Scientist: What is the target, and where does the antibody sit on it?

Colleague: It is a Bacteroidota protein containing an Activator of Hsp90 ATPase homologue 1/2-like C-terminal domain. The binder, an antibody Fv, is modelled against several strands, an adjoining loop and the N-terminus. Structures and outcomes are computed rather than measured, with each mutation's effect inferred from the modelled interface.

Scientist: Here is the target: MALQALYYSIHIQAAPEEVHRIMLDREHYRDWTQPFSPTSDVRGDWSEGAEIYFISRDEQGKEMGMISVIDKNIPGEVIAIRHIGIFGDGTEQYSGEQVDGWKHAYEIYRFKPADGGTLLTCSMEISEPEHGQMFNSLWPQALNRLKNICEQQADHGKE

And the starting Fv: VH: QVQLVQSGAEVKKPGASVKVSCKASGYTFLDYRMNWVRQATGQGLEWMGWIMIDIDITGYAQKFQGRVTMTRNTSISTAYMELSSLRSEDTAVYYCARRELSSGKRALDYWGQGTTVTVSS VL: QSVLTQPPSVSAAPGQKVTISCSGSSSNIGSHGVSWYQQLPGTAPKLLIYDNNKRPSGIPDRFSGSKSGTSATLGITGLQTGDEADYYCGTLDDNGKRSYVFGGGTKLTVL

The predicted pose of the binder on its target:
């Protein structure tokens, strides 16, 4: 199976820097990413070169998820996340059957000023075509949650 | 009609640097990765690295890490590969080749004509 | 030394069939689609097969590809003297930042 790139876009009536800030804020991150997992969370540092953990919990409450590197993070312009491994059951795995098909795949968020707000584009490399159908359902839901959070914050700031 | 047109042949002395250009036309330059591949006379193809054009991220083959720099100028749809500290073993034809991610072709689908770089003392 | 292993040469008569093998590992052929490139003498390589078995527009169906496990095969039927070229397999590799790797190349001689 070869990697494919999937693209999802949404217009958010908030400035690019504000969308970027809200997207990475841990409390808002946990909220807008809920379509992927009700226990979605993040641990680590968003600075360039840092390793970061994208977390969910299984039925027994044990942490599992993705290990990634932040290759680029320019506020209001781009976030480039490179996935390098998985973790669970107290172990980290950077190679083997569960990783080799997608290791070093990119998830990239691009922020462009548009119509007084932001055109946010997420691109994502996937290894399994059937995961594309799942992501086609989940990504728009998550991005709509992010849009709602950003636009609600902008309204409160105008008071 | 996708085209990749490379700069002309170069003759260099050991220790010098060379910068090869690759001008793209006929497609959306920002949407692809540009790869660089070299081939010494009578030898096989050797991948050197790629650059993601729109956000300027690079990935280099370990053999060239520290000696190669890949850049681009998006206003003129041109990619560049610079190789420093040249040795006689760097004598080769250097190709740019694009890789399409978004359409399901994940191969080097279009190649430049090649640029001969000769390193001699 | 190439990451992917190909025989250095193969030969067959006009009209015959030939296969060219390409052997790799789980981090490359085992995980990613294989491409094949034809390089005619004095020219740049040209994409012949992508995603294991797909042909770009303009490539005749006498060129075929397949993959099994960590190995790939290029098949050429109805050999013509114009098929005399070097053939390279290539694919993504999970070492480094998603590098690309080639086989050592196979010289096809049509006798």
């Amino acid at each position: 199976m070869a990697l494919q790139a999937l693209y999802y876009s949404i217009h958010i009536q908030a400035a690019p820097e504000e969308v970027h800030r809200i997207m990475l804020d841990r409390e808002h991150y946990r909220d807008w990413t809920q379509p992927f997992s009700p226990t979605s969370d993040v641990r680590g540092d968003w600075s360039e070169g840092a390793e970061i953990y994208f977390i969910s919990r299984d039925e027994q409450g044990k942490e599992m998820g993705m290990i990634s590197v932040i290759d680029k993070n320019i506020p209001g312009e781009v976030i480039a996340i490179r996935h390098i491994g998985i973790f669970g059951d107290g172990t980290e795995q950077y190679s083997g059957e569960q990783v080799d098909g997608w290791k070093h795949a990119y998830e990239i968020y691009r922020f462009k000023p548009a119509d007084g707000g932001t055109l946010l584009t997420c691109s994502m490399e996937i290894s399994e075509p059937e995961h594309g159908q799942m992501f086609n359902s989940l990504w728009p839901q998550a991005l709509n949650r992010l849009k709602n959070i950003c636009e609600q914050q902008a309204d409160h700031g105008k008071e | 009609q996708v085209q990749l047109v490379q700069s002309g042949a170069e003759v260099k002395k050991p220790g010098a640097s060379v910068k090869v250009s690759c001008k793209a036309s006929g497609y959306t330059f920002l949407d692809y990765r540009m790869n660089w591949v070299r081939q010494a006379t009578g030898q096989g193809l050797e991948w050197m690295g790629w650059i993601m054009i729109d956000i300027d991220i690079t990935g280099y083959a370990q053999k060239f890490q520290g000696r190669v720099t890949m850049t681009r100028n998006t206003s003129i749809s041109t990619a560049y590969m610079e190789l420093s500290s040249l040795r006689s073993e760097d004598t080769a034809v250097y190709y740019c080749a694009r890789r399409e991610l978004s359409s399901g072709k994940r191969a080097l689908d279009y190649w430049g004509q090649g640029t001969t770089v000769t390193v001699s003392s | 030394q190439s990451v992917l292993t190909q025989p250095p040469s193969v030969s067959a008569a006009p009209g015959q069939k030939v296969t060219i093998s390409c052997s790799g590992s789980s981090s490359n052929i085992g995980s990613h689609g294989v491409s094949w490139y034809q390089q005619l003498p004095g020219t740049a390589p040209k994409l012949l097969i992508y995603d294991n078995n797909k042909r770009p527009s303009g490539i005749p169906d006498r060129f075929s590809g397949s993959k099994s496990g960590t190995s790939a095969t290029l098949g050429i039927t109805g050999l013509q003297t114009g098929d005399e070229a070097d053939y390279y397999c290539g694919t993504l590799d999970d070492n480094g930042k998603r590098s690309y790797v080639f086989g050592g190349g196979t010289k096809l001689t049509v006798l």

Colleague: Numbering is sequential along each chain. H: and L: mark the binder's heavy and light chains, and target residues have no prefix. Each candidate is built on the template, the best design so far.

Scientist: What does L:G33Y do in CDR-L1?

Colleague: Predicted binding is reduced, so the template stays. The glycine only grazes A2 at the target's N-terminus, and with tyrosine the complex cannot be placed reliably. There may be too little room for a ring.

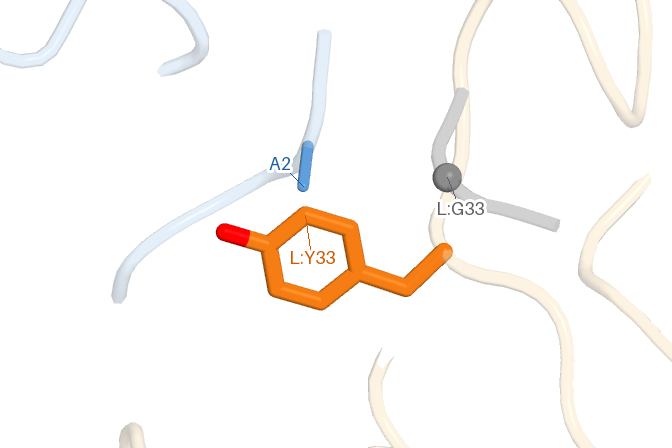
L:G33Y is shown near A2, with the old residue gray, the new one orange and the target blue. Each close-up shows one of several predicted models, with close polar atoms joined by dashes; some don't hold up in repeat predictions, and the text doesn't count them.

Scientist: And H:R106Q, in CDR-H3?

Colleague: It scores above the template and replaces it. Arginine lies against A2, L3 and Q4 and hydrogen-bonds to the L3 backbone. Glutamine keeps that bond and confines its packing to L3. A shorter, neutral side chain seems sufficient, though the contacts alone don't explain the gain.

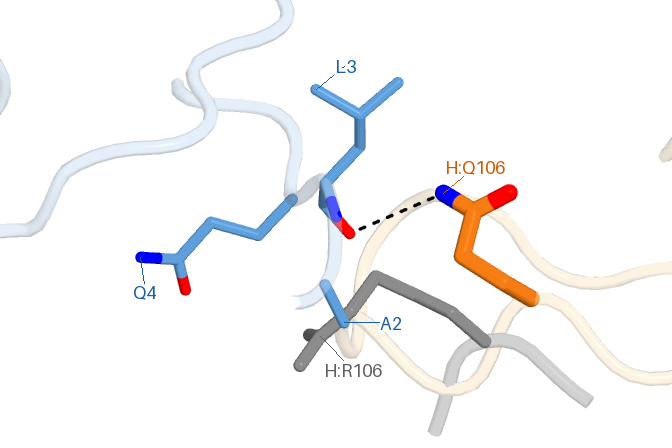
H:R106Q is shown with target residues A2, L3 and Q4.

Scientist: How does L:H32F fare in CDR-L1?

Colleague: It scores far below the template, and histidine stays. The histidine brushes M1 and G101, whereas the phenylalanine candidate has no dependable pose. Phenylalanine lacks histidine's polar ring nitrogens, but such faint contacts hardly account for so large a drop.

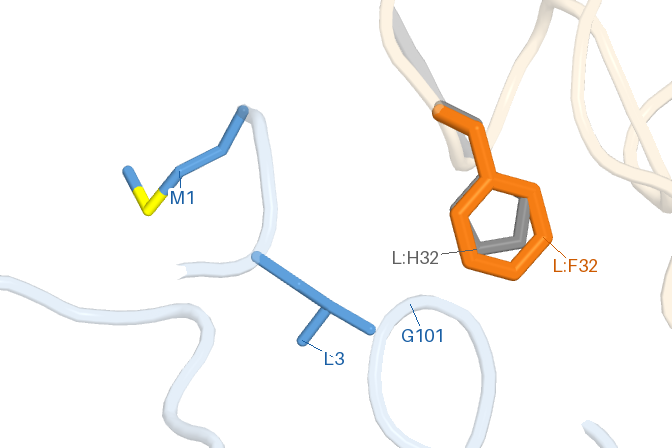
L:H32F is laid onto the earlier design's pose beside target residues M1, L3 and G101.

Scientist: What about L:R98L in CDR-L3?

Colleague: Predicted binding is improved, making this the template. Arginine hydrogen-bonds to the K103 backbone and rests on H104, while leucine packs against L3 instead. The arginine has no salt bridge here, so trading an unpaired charge for a hydrophobic contact may be what helps.

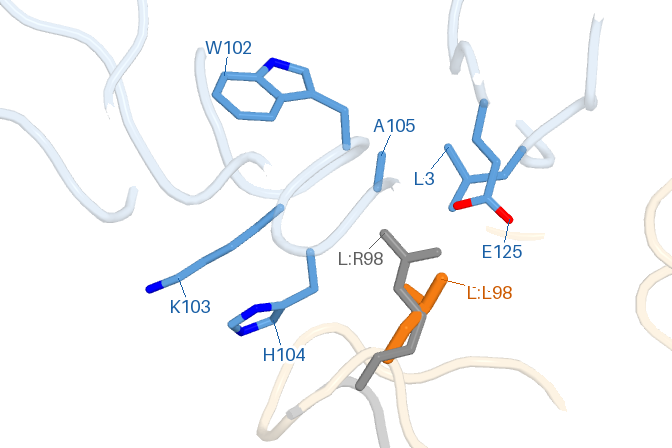
L:R98L is shown among target residues L3, W102, K103, H104, A105 and E125.

Scientist: What does L:G33Y do on this template?

Colleague: Predicted binding is greatly reduced, and glycine is kept. This time there is a pose to inspect, with tyrosine pressed against A2, which glycine merely skims. More contact need not mean a better fit, and both results suggest that this position has little space.

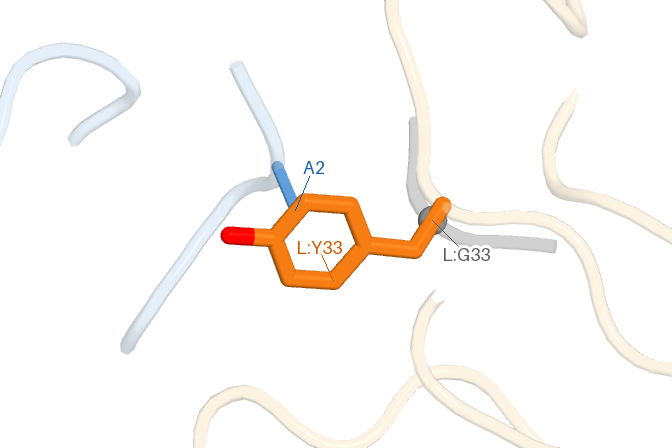
L:G33Y is shown beside target residue A2.

Scientist: And H:M52E, in CDR-H2?

Colleague: That candidate scores far below the template and is dropped. Methionine lies across Y106 and I108 on a target strand, while glutamate gives no trustworthy arrangement. Burying a carboxylate on this hydrophobic patch probably strips away its water without adequate compensation.

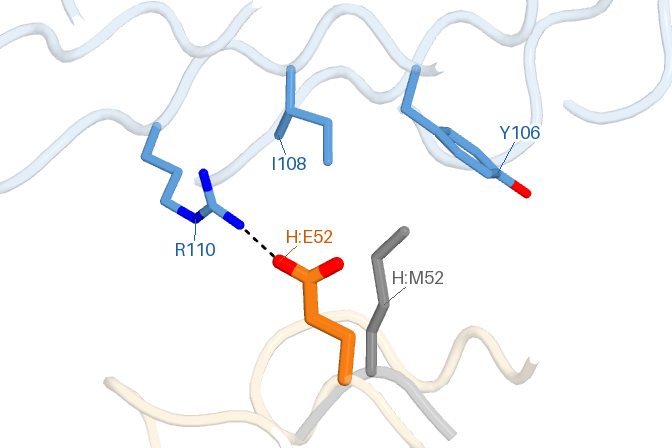
H:M52E is shown with target residues Y106, I108 and R110.

Scientist: What happens with H:I57W in the same loop?

Colleague: Predicted binding is sharply reduced, so isoleucine remains. It fits against K72 and Y106, where the lysine's carbon chain and the tyrosine ring both offer nonpolar surface. With tryptophan the placement becomes uncertain. It is hydrophobic too, so size and shape are the likely problem.

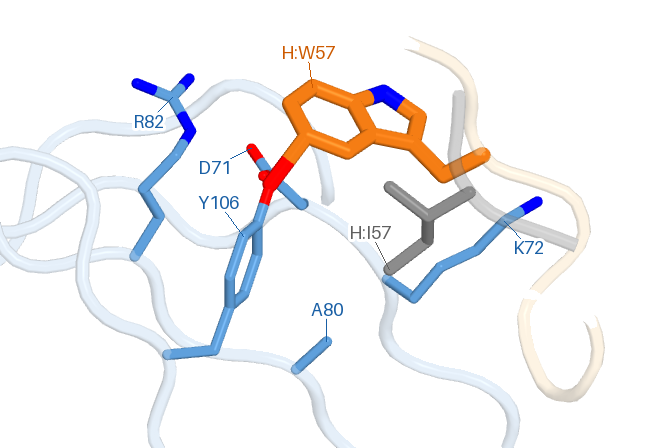
H:I57W is shown with target residues D71, K72, A80, R82 and Y106.

Scientist: How about H:R33Y in CDR-H1?

Colleague: It scores far below the template, which stands. Arginine forms a salt bridge with E125, and the tyrosine candidate yields no reliable pose. Neutral tyrosine cannot replace that bridge, so the likely cost is leaving E125 without a positive partner.

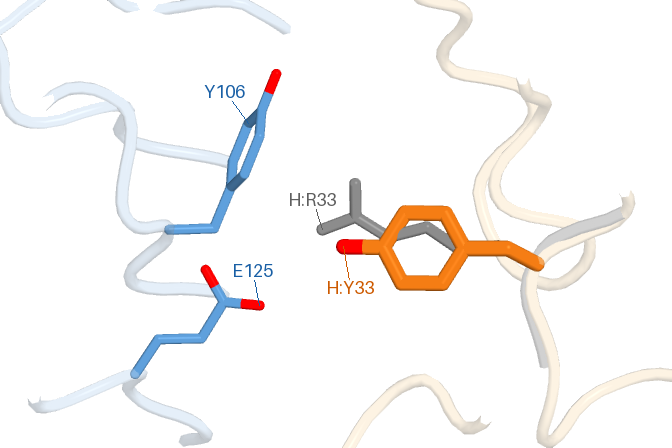
H:R33Y is laid onto the earlier design's pose near target residues Y106 and E125.

Scientist: What does L:K97E do in CDR-L3?

Colleague: Predicted binding is greatly reduced, and lysine stays. Lysine forms a salt bridge with D71 and leans on R82 despite their like charges. Glutamate loses both contacts and only grazes H104. Elsewhere, H:Q106 loses its bond to the L3 backbone, and L:L98 trades L3 for H104. Pairing with D71 appears to matter more than avoiding repulsion from R82.

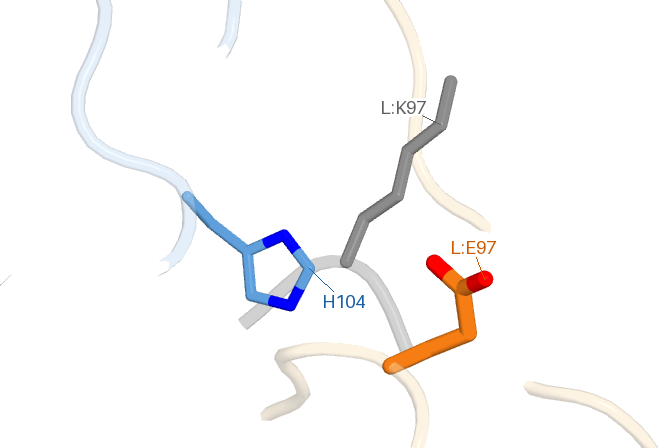
L:K97E is shown near target residue H104, with the old binder laid onto the new pose.

Scientist: And L:D94S, also in CDR-L3?

Colleague: This scores above the template and is carried forward. Aspartate sits against D100, putting negative charges together. Serine hydrogen-bonds to the D100 backbone, packs against D100 and K103, and bonds to H104 through its own backbone. Nearby, L:H32 gains a hydrogen bond to the D100 backbone, and L:G33 makes a backbone-to-backbone bond with M1. Removing the repulsion plausibly lets both light-chain loops settle.

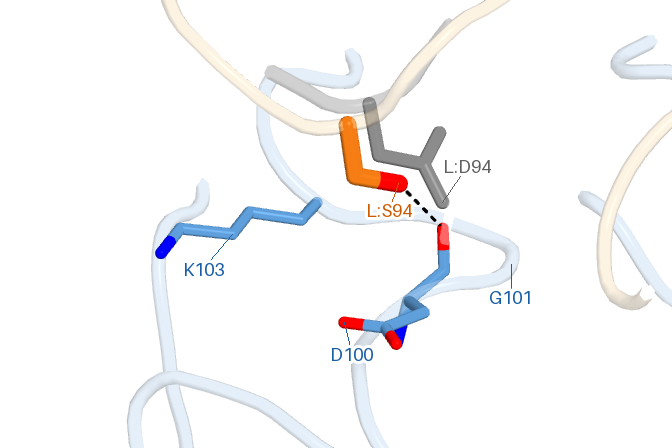
L:D94S is shown with target residues D100, G101 and K103.

Scientist: What about H:R33Y, L:H32F and L:L98R together?

Colleague: Predicted binding is improved, and all three enter the template. H:Y33 gives up the E125 salt bridge and just skims Y106 and E125. Where L:L98 had only glancing contacts, L:R98 now bridges to E125, hydrogen-bonds to the H104 backbone and lies against H104 and Y106. L:F32 keeps the packing on G101 but loses histidine's bond to D100.

Elsewhere, H:S102 gains a backbone-to-backbone bond with A5 and packs against Y7, H:Q106 lets go of L3, and L:S94 shifts its bond from the backbone of D100 to the side chain.

Scientist: How does that square with the single mutations?

Colleague: Each aromatic mutation scores far below its template alone, and the third reverses an earlier gain, so context matters. One reading is that L:R98 takes over E125 once H:R33 vacates it, whereas leucine cannot. Since the mutations arrive together, none can be given the credit.

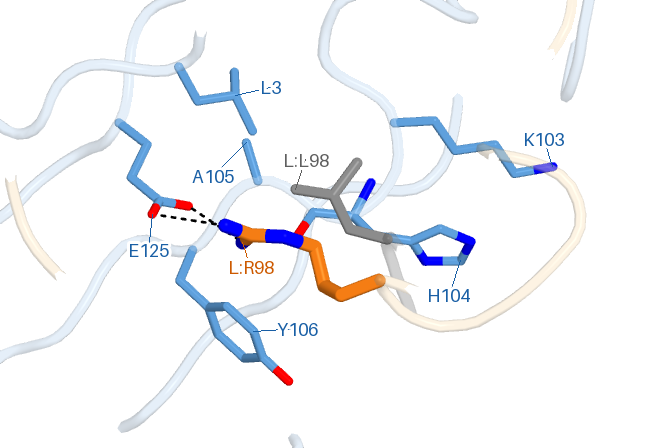
L:L98R is shown among target residues L3, K103, H104, A105, Y106 and E125.

Scientist: How does the combination of H:M34I, L:F32H and L:K97G fare?

Colleague: It scores below the template and is set aside. Neither residue at H:34, in CDR-H1, makes steady target contact. L:H32 replaces the packing on G101 with light touches on M1, D100 and G101. L:G97 loses the D71 bridge and the R82 contact, barely reaching H104. L:G96 also loses its bond to H104, and L:S94 switches back to the D100 backbone. The missing bridge is a plausible cause, consistent with L:K97E, but it isn't isolated here.

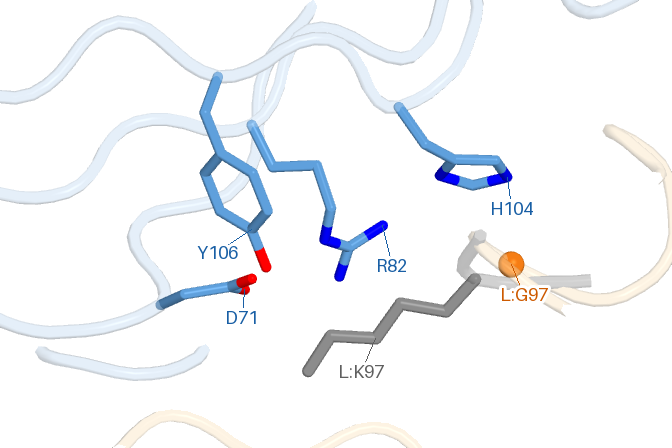
L:K97G is shown with target residues D71, R82, H104 and Y106.

Scientist: And H:D54L with H:I57R and H:S102R?

Colleague: Predicted binding is greatly reduced, so none is kept. In the template, H:D54 forms a salt bridge with R110, H:I57 rests on K72 and Y106, and H:S102 in CDR-H3 lies along A5 and Y7. The candidate cannot be positioned with confidence. It removes a charge pair, puts positive charge near K72 and adds bulk at a close backbone contact, and any of these could contribute.

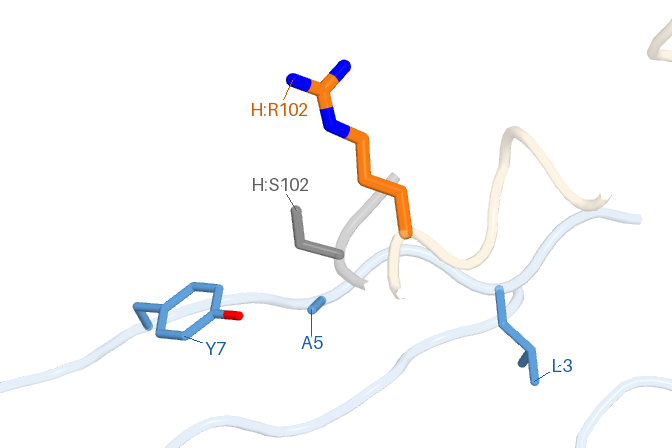
H:S102R is laid onto the earlier design's pose beside target residues L3, A5 and Y7.

Scientist: What does L:G96H do in CDR-L3?

Colleague: Predicted binding is essentially unchanged, and the template keeps glycine. The glycine backbone hydrogen-bonds to H104, which the new histidine only brushes. The L:K97 backbone picks up a bond to H104, while L:R98 exchanges its packing on Y106 for L3. The loop seems to compensate by rearranging its contacts.

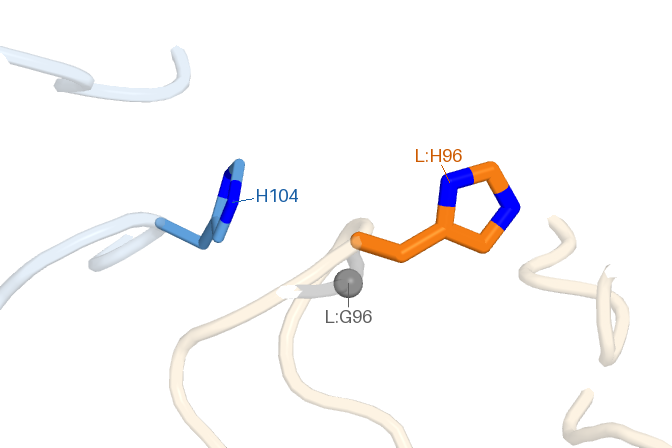
L:G96H is shown beside target residue H104.

Scientist: Which design is best overall?

Colleague: The one produced by combining H:R33Y, L:H32F and L:L98R. It scores far above the start, and its interface is predicted with confidence. With L:R98 restored, its net mutations are H:R33Y, H:R106Q, L:H32F and L:D94S.

Its sequence is: VH: QVQLVQSGAEVKKPGASVKVSCKASGYTFLDYYMNWVRQATGQGLEWMGWIMIDIDITGYAQKFQGRVTMTRNTSISTAYMELSSLRSEDTAVYYCARRELSSGKQALDYWGQGTTVTVSS VL: QSVLTQPPSVSAAPGQKVTISCSGSSSNIGSFGVSWYQQLPGTAPKLLIYDNNKRPSGIPDRFSGSKSGTSATLGITGLQTGDEADYYCGTLDSNGKRSYVFGGGTKLTVL

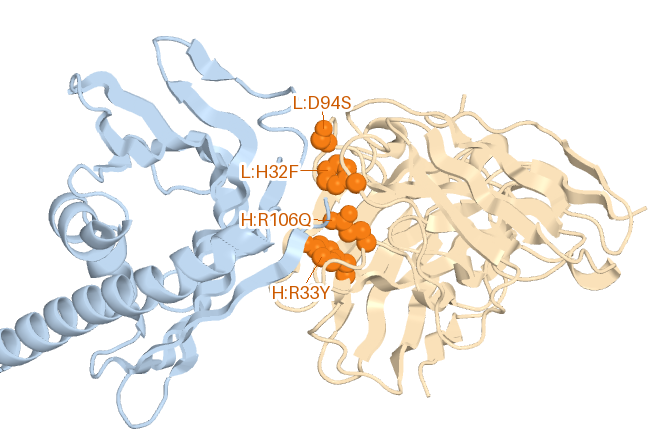
The whole final complex is shown with the target pale blue, the binder pale orange and the side chains that differ from the start as orange spheres.

Scientist: So what does this target want from a binder?

Colleague: The predictions favor hydrophobic cover over Y106, I108 and V78, supplied by H:W50, H:M52, H:I55 and H:I57. Around it they favor matched charges: H:D54 with R110, L:K97 with D71, and an arginine for E125, which is L:R98 in the best design. Beside D100 they prefer a small, neutral hydrogen-bonding residue, L:S94. CDR-H3 follows the target's N-terminal strand through backbone bonds from H:S102 and H:G104, with glutamine preferred to arginine at H:106.

They disfavor glutamate at H:52, acids at L:94 or L:97, and large rings at L:33 or H:57. H:Y33 and L:F32 are favored only in combination, with L:R98 and L:S94 present, so judge them alongside their neighbors and avoid leaving E125 unpaired.